# A minibinder against a BYS1 domain protein

The target is a BYS1 domain protein from leotiomyceta.

Target sequence: MHITTTLLTTASALLILPTLTAAAAGNAVVTNNCNTPIYLWSVGGSVGPRQTIAPGASYTEALHYDPASGGVALKITKTPDGLYDGSPQLNYAYTLDGAKTWYDLSSVFGDAFAGSVLSVKPSDTSCAKICWPNGVNPGGSQVKTCQAGSSEVLTVCAAAC

Starting binder: MKRKVFSDEELEELLRRIDEAFYEHFGDIIEKGEDSSSPRAALKRVSFVMTGPILIEDNKKQQ

Modelled complex:
Amino acid sequence: MHITTTLLTTASALLILPTLTAAAAGNAVVTNNCNTPIYLWSVGGSVGPRQTIAPGASYTEALHYDPASGGVALKITKTPDGLYDGSPQLNYAYTLDGAKTWYDLSSVFGDAFAGSVLSVKPSDTSCAKICWPNGVNPGGSQVKTCQAGSSEVLTVCAAAC
Amino acid sequence: MKRKVFSDEELEELLRRIDEAFYEHFGDIIEKGEDSSSPRAALKRVSFVMTGPILIEDNKKQQ
Repeated sequence: MHITTTLLTTASALLILPTLTAAAAGNAVVTNNCNTPIYLWSVGGSVGPRQTIAPGASYTEALHYDPASGGVALKITKTPDGLYDGSPQLNYAYTLDGAKTWYDLSSVFGDAFAGSVLSVKPSDTSCAKICWPNGVNPGGSQVKTCQAGSSEVLTVCAAAC
Repeated sequence: MKRKVFSDEELEELLRRIDEAFYEHFGDIIEKGEDSSSPRAALKRVSFVMTGPILIEDNKKQQ
């Protein structure tokens, strides 16, 4: 029996711990599948700069916790000043809470994408999608959770949920 | 930043939409007594928050 080297293999097991603790948080992604530009602000404790998302383009930011607000809303409009003028806003909100990402879809001042498909798809396919087949809240709370390493991809004017 | 001035009729409709949005965002949280520090409550707050100033037209000009 050749069992004399098992102590050296147990020392190598300690190298696994750093790889288990290093899982990076995913991203929040907004993909514009519409044929016109859309406009986005990342809103937490402060209002970020306007992002213009051309047809076929995406916006990406790292999922994070905002200590001032407790969460982030990606506020999306169809007009360049739509955050400030009472236009319909689609709100794609998230927060990071330890090993969990929380994500949500809601509207204020009307439904900016009424008549088109809105989807939020986790990259971790075990987690729940958000599906608005008519661009309006189908009813009830839309809040979902996933593991923090999953990216959460909103597509506006999606082909399907 | 451009500001919008609301007539009395536009203000009434805006307030109705705000009340509707408030109920949609917070009705369930309030009914269930959920802690306002919860992740879900935070998401609803940042989604509900209106940004930027809204100017309201004096309704004396509507008469």

All structures are predicted, and every outcome comes from comparing computed interface scores rather than from measurement.

## The second helix and the target's strands

The first candidate is Arg17Tyr/Leu43Phe/Val46Lys. Binder Arg17 hydrogen-bonds to the backbone of target Phe109, Leu43 lies across target Ala93 to Thr95 and Trp102 to Asp104, and Val46 rests on target Gly71 to Ala73. The candidate is inferior by the score. The binder shifts, Tyr17 moves to target Ser107 and Val108, and Lys46 touches only target Gly70. Phe43 keeps its patch. A charge probably suits the valine's small, nonpolar site poorly.

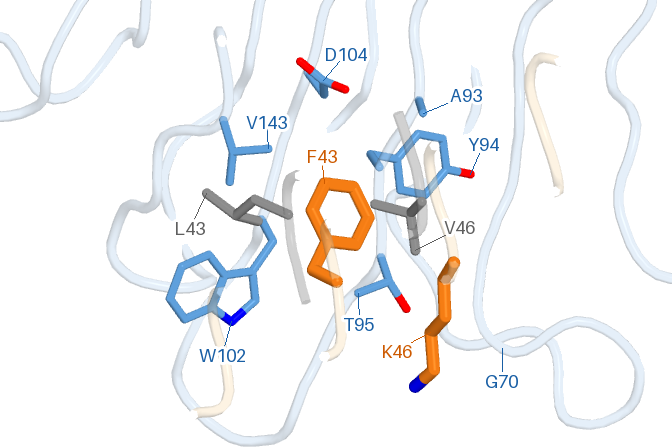
Leu43Phe/Val46Lys near target Gly70, Tyr94 and Trp102, with the old binder overlaid on the new pose, old side chains gray, new ones orange and target residues blue. The close-ups each come from a single predicted structure, whose polar contacts are dashed; the text counts only contacts that most of the models share.

Glu24Leu/Pro39His/Leu43Trp changes the same leucine, a glutamate that grazes target Ser107, and a proline seated against target Asp97 and Trp102. By the score it is far inferior, and the binder cannot be placed reliably. Two larger rings may crowd the area around Trp102.

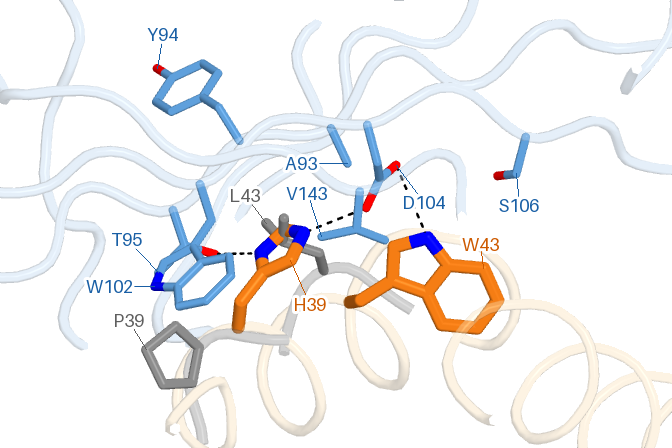
Pro39His/Leu43Trp with target Tyr94, Trp102 and Asp104.

Arg17Gln/Pro39Ile replaces that proline and the arginine on target Phe109. This too is far inferior, with no dependable pose to show which mutation is responsible.

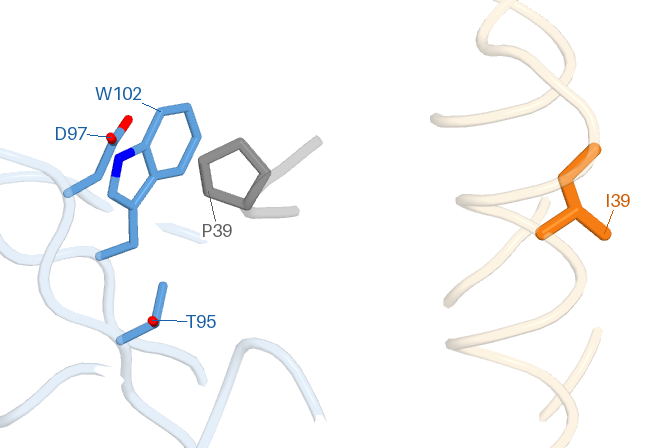
Pro39Ile, overlaid on the earlier pose, beside target Thr95, Asp97 and Trp102.

## Around target Phe109 and the neighboring contacts

Arg17Gln/Gly52Ala pairs the same glutamine with a change at a glycine that brushes target Tyr84. The pair is superior by the score and becomes the working design. Gln17 stays against target Phe109 without the hydrogen bond, and binder Thr51 replaces Met50 on that ring. Ala52 has no steady partner, so any benefit from it may lie in stabilizing the helix.

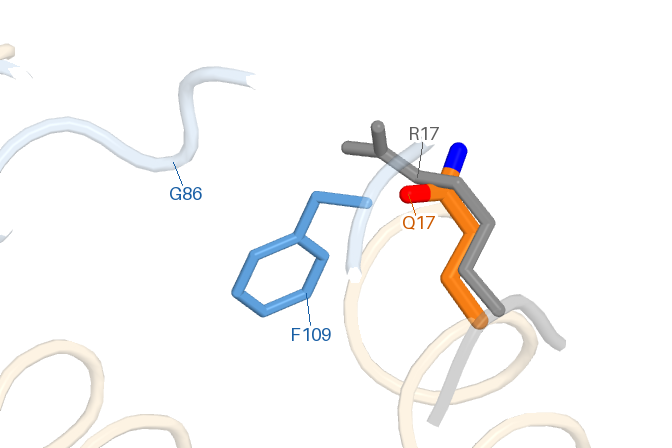
Arg17Gln beside target Gly86 and Phe109.

In Phe6Thr/Arg45Tyr/Leu55Phe, the outgoing residues touch target Asp85, Ser69 (lightly) and Phe109, respectively. The result is inferior. Tyr45 settles against Ser69, but Thr6 and Phe55 lose their partners, which probably outweighs that gain.

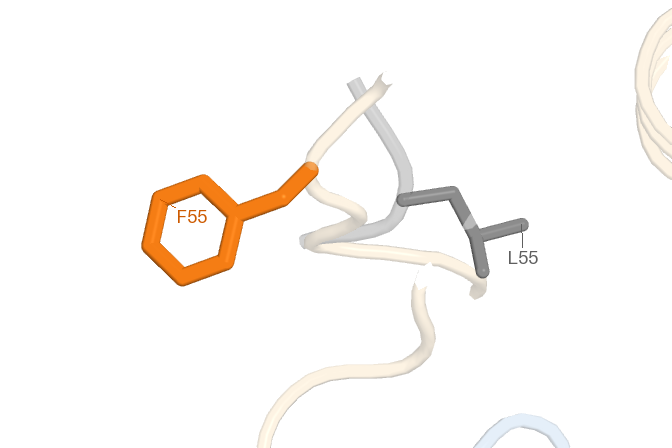
Leu55Phe, with the old binder overlaid on the new pose and no target residue near enough to draw.

Val46Ile/Leu55Lys alters the valine on target Gly71 to Ala73 and the leucine on target Phe109. It also scores as inferior. Ile46 keeps its site and adds target Val43 and Gly44, whereas Lys55 leaves Phe109, making the lysine the likelier cause.

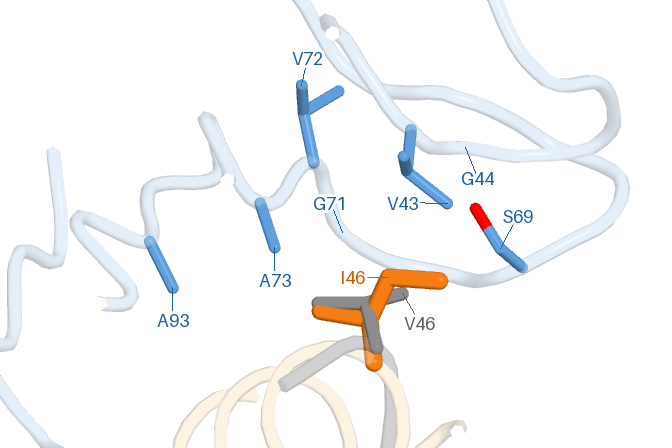
Val46Ile among target Val43, Gly44 and Gly71 to Ala73.

Next, Gln17Arg/Ile18Val/Ala42Arg changes two residues on target Phe109 and an alanine on target Gly70. This candidate is superior, and all three mutations carry forward. The restored Arg17 regains its hydrogen bond, Val18 stays on Phe109, and Arg42 adds a salt bridge to target Asp97. The arginines' reach and polar contacts plausibly help, though no mutation is isolated.

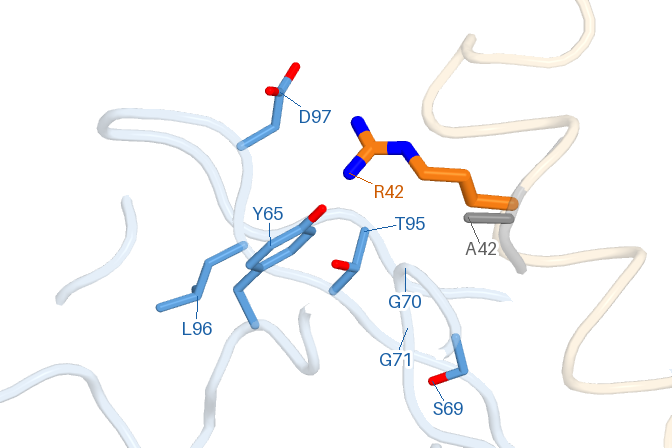
Ala42Arg near target Gly70, Thr95 and Asp97.

Leu55Ser changes only the leucine on target Phe109. By the score, it is inferior to the working design. Ser55 makes no lasting contact, and binder Arg3 loses target Asp81 and Tyr84. Like phenylalanine and lysine, serine fails to hold Phe109, suggesting a need for both nonpolar character and suitable shape.

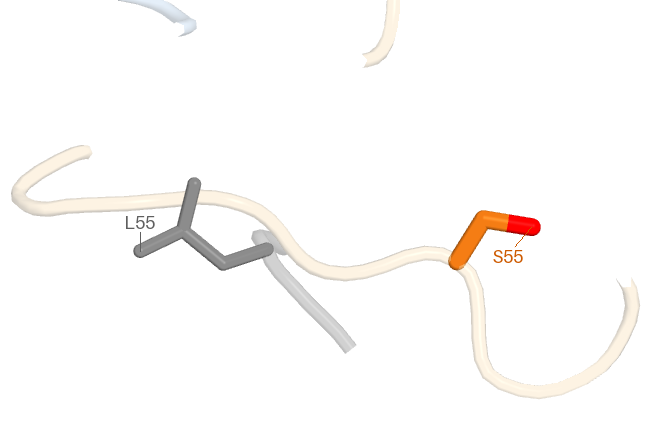
Leu55Ser, with the old binder superposed on the new pose and no target residue within drawing range.

## The binder's N-terminus and the central face

In Lys2Arg/Arg3Val/Ser47Asn, Lys2 skims target Asp81, while Arg3 forms a salt bridge with it and leans on target Tyr84. The backbone of binder Ser47 hydrogen-bonds to target Lys75 and Asn91. The candidate proves far inferior, and its placement is uncertain. A lost salt bridge or crowding at position 47 could be responsible.

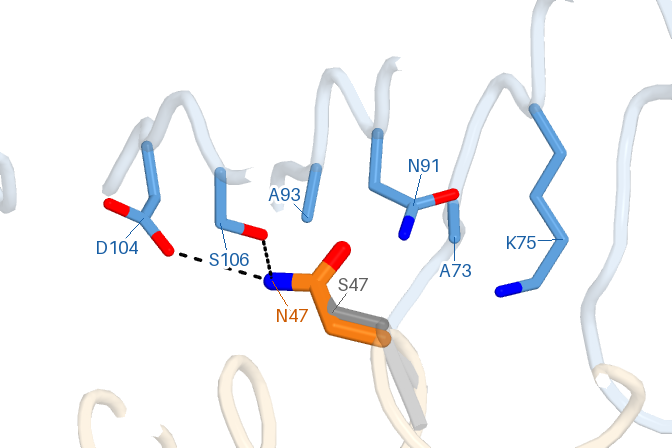
Ser47Asn with target Lys75, Asn91 and Asp104.

Pro39Ala alone replaces the proline against target Asp97 and Trp102. It comes out inferior. Alanine keeps Trp102 but loses Asp97, so the ring may supply both fit and a fixed backbone shape.

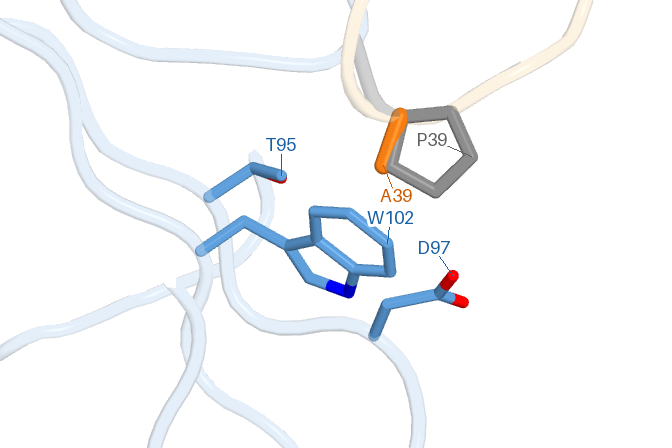
Pro39Ala beside target Thr95, Asp97 and Trp102.

Val18Met/Arg42Leu/Met50Ser changes the valine on target Phe109, the arginine paired with target Asp97, and a methionine touching target Val43, Val47, Lys75, Leu83 and Tyr84. The score is about level, and the working design stays. The salt bridge and most of the packing at position 50 disappear, but binder Met18 and Phe48 gain target Val108, and binder Ile29 gains target Ser141. These changes may cancel.

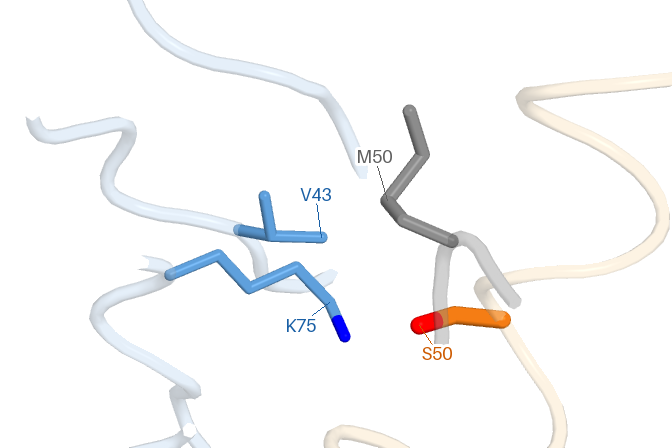
Met50Ser near target Val43 and Lys75, with the old binder overlaid on the new pose.

Met1Trp/Leu43His replaces the methionine on target Pro80 and Asp81 and the leucine spanning the target's strands. Far inferior by the score, it yields no trustworthy pose. A polar ring may be a poor substitute for leucine on that patch, although Trp1 could contribute.

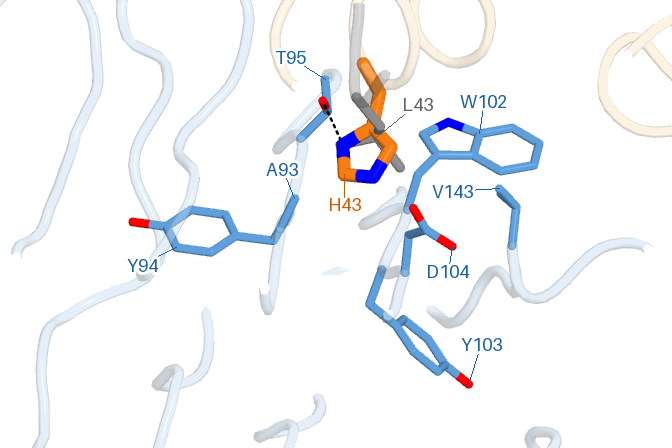
Leu43His with target Tyr94, Trp102, Asp104 and Val143.

## The far end of the second helix

Val49Ser/Leu55Met changes a valine on target Val43, whose own backbone bonds to target Lys75, along with the leucine on target Phe109. The score is essentially unchanged, and neither mutation is kept. Binder Ser49 loses Val43 but retains the backbone bond. Met55 stays on Phe109, presumably because a flexible nonpolar chain can mimic leucine.

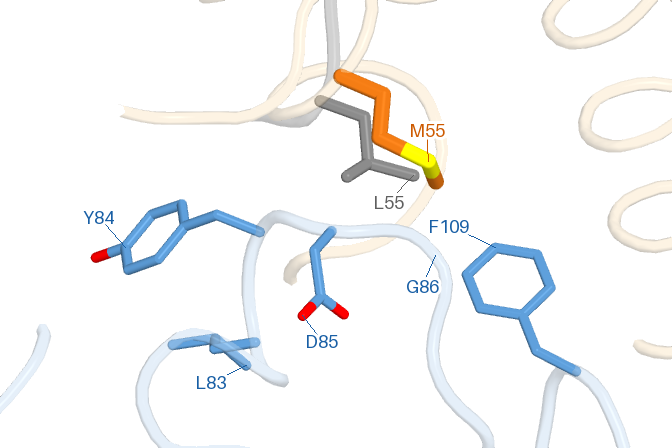
Leu55Met near target Leu83, Tyr84 and Phe109.

Pro53Lys replaces a helical proline that has no steady contact with the target. This candidate is far superior and becomes the working design. Lys53 only grazes target Gly45, too little to explain the gain. Elsewhere, binder His25 trades its hydrogen bond to target Ser106 for bonds to Ser107 and gains target Trp132, while binder Arg17 loses its bond to target Phe109. Proline interrupts helical hydrogen bonding, so removing it probably lets the whole binder seat better.

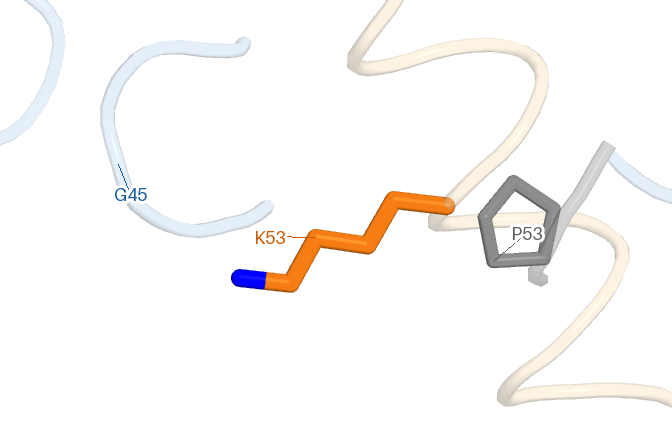
Pro53Lys beside target Gly45.

## From target Asp97 to Lys75

Arg42Asp/Leu43Tyr/Ser47Leu alters the arginine now bonded to target Thr95, Leu96 and Asp97, the leucine on the strands, and the serine against target Asn91. The outcome is far inferior, with no reliable placement. Aspartate could repel Asp97, and the two bulkier residues may not fit.

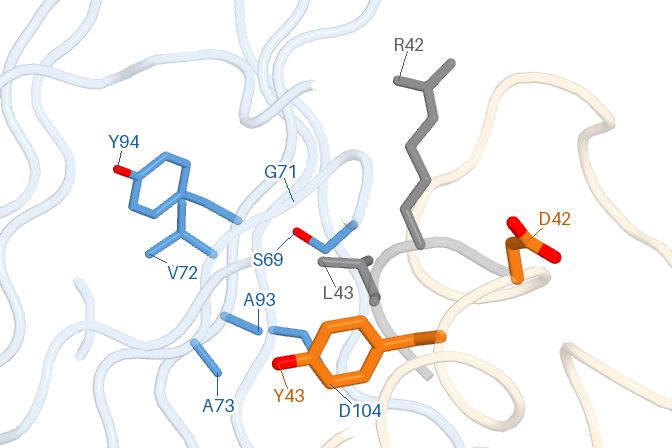
Arg42Asp/Leu43Tyr, overlaid on the earlier pose, near target Gly71, Tyr94 and Asp104.

In Arg17Val/Val46Glu/Ile54Trp, Arg17 starts on target Phe109, Val46 on target Gly71 to Ala73, and Ile54 on target Val43, Val47, Leu83 and Tyr84. The score marks it as far inferior. Val17 keeps Phe109, but Glu46 retains only Gly71 and loses the backbone bond to target Lys75, while Trp54 gives up Leu83 and Tyr84. Charge at position 46 again looks unsuitable, and tryptophan may be too large.

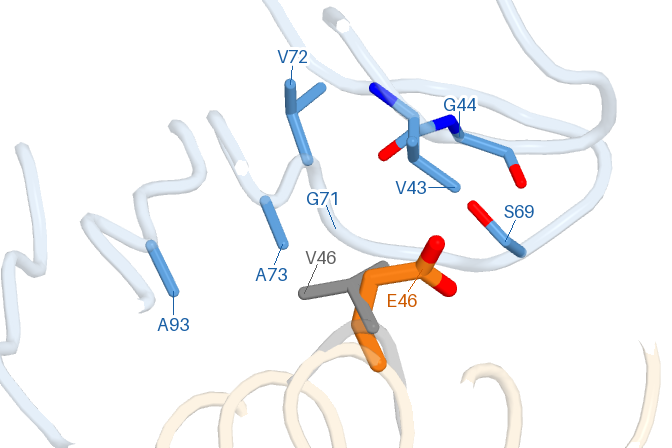
Val46Glu among target Val43 and Gly71 to Ala73.

Ser47Thr adds a methyl group to the residue whose backbone bonds to target Lys75 and Asn91. It roughly ties with the working design and is not adopted. Thr47 keeps the Lys75 bond and touches Asn91 without bonding to it, suggesting room for a small addition.

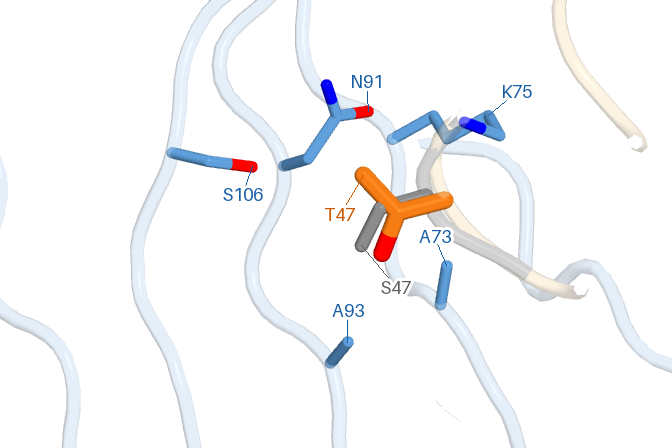
Ser47Thr with target Ala73, Lys75 and Asn91.

Pro39Ile, now alone, replaces the proline on target Asp97 and Trp102. It is inferior by the score. Isoleucine keeps both partners, but binder Asp28 loses target Gly140 and Ser141, and binder Arg42 loses its bond to target Thr95. Together with the alanine result, this points to a role for proline in positioning its neighbors.

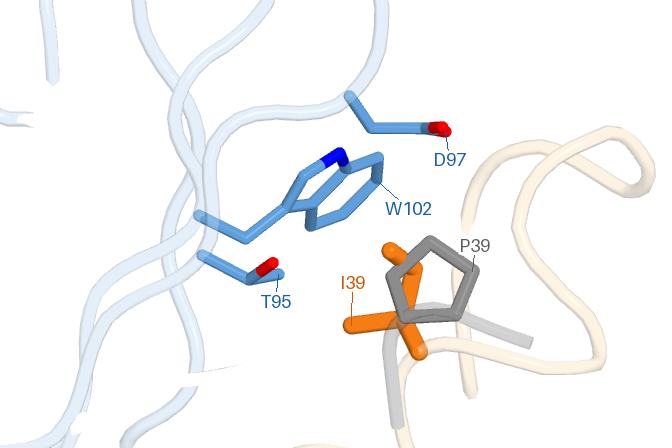
Pro39Ile beside target Thr95, Asp97 and Trp102.

## The whole interface

The best design carries Ile18Val/Ala42Arg/Gly52Ala/Pro53Lys. It is far superior to the start by the score, and its interface is predicted with confidence.

Final sequence: MKRKVFSDEELEELLRRVDEAFYEHFGDIIEKGEDSSSPRARLKRVSFVMTAKILIEDNKKQQ

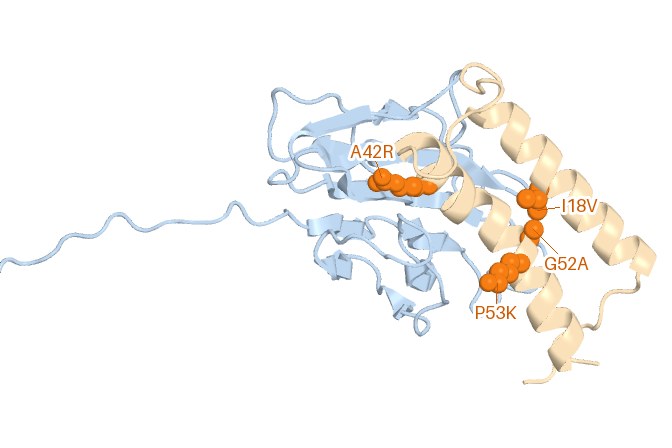
The final complex, with the target pale blue, the binder pale orange and side chains that differ from the start as orange spheres.

The predictions favor a second helix that lays aliphatic side chains on the target: Leu43 across the strands, Val46 on Gly71 to Ala73, Ile54 by Leu83 and Tyr84, and leucine or methionine at 55 on Phe109. They favor proline at binder position 39, lysine over proline at 53, and a small serine or threonine at 47, whose backbone meets target Lys75.

Around this core, binder Leu14, Arg17 and Val18 cover target Phe109, and binder His25 bonds to target Ser107. Binder Arg3 and Arg42 pair with target Asp81 and Asp97, although the second bridge appears replaceable.

The clearest things to avoid are proline at 53, alanine or isoleucine at 39, and serine at 55. Aromatic rings at 43, charges at 46 and larger residues at 47 also look unfavorable, but that evidence comes only from combined mutations.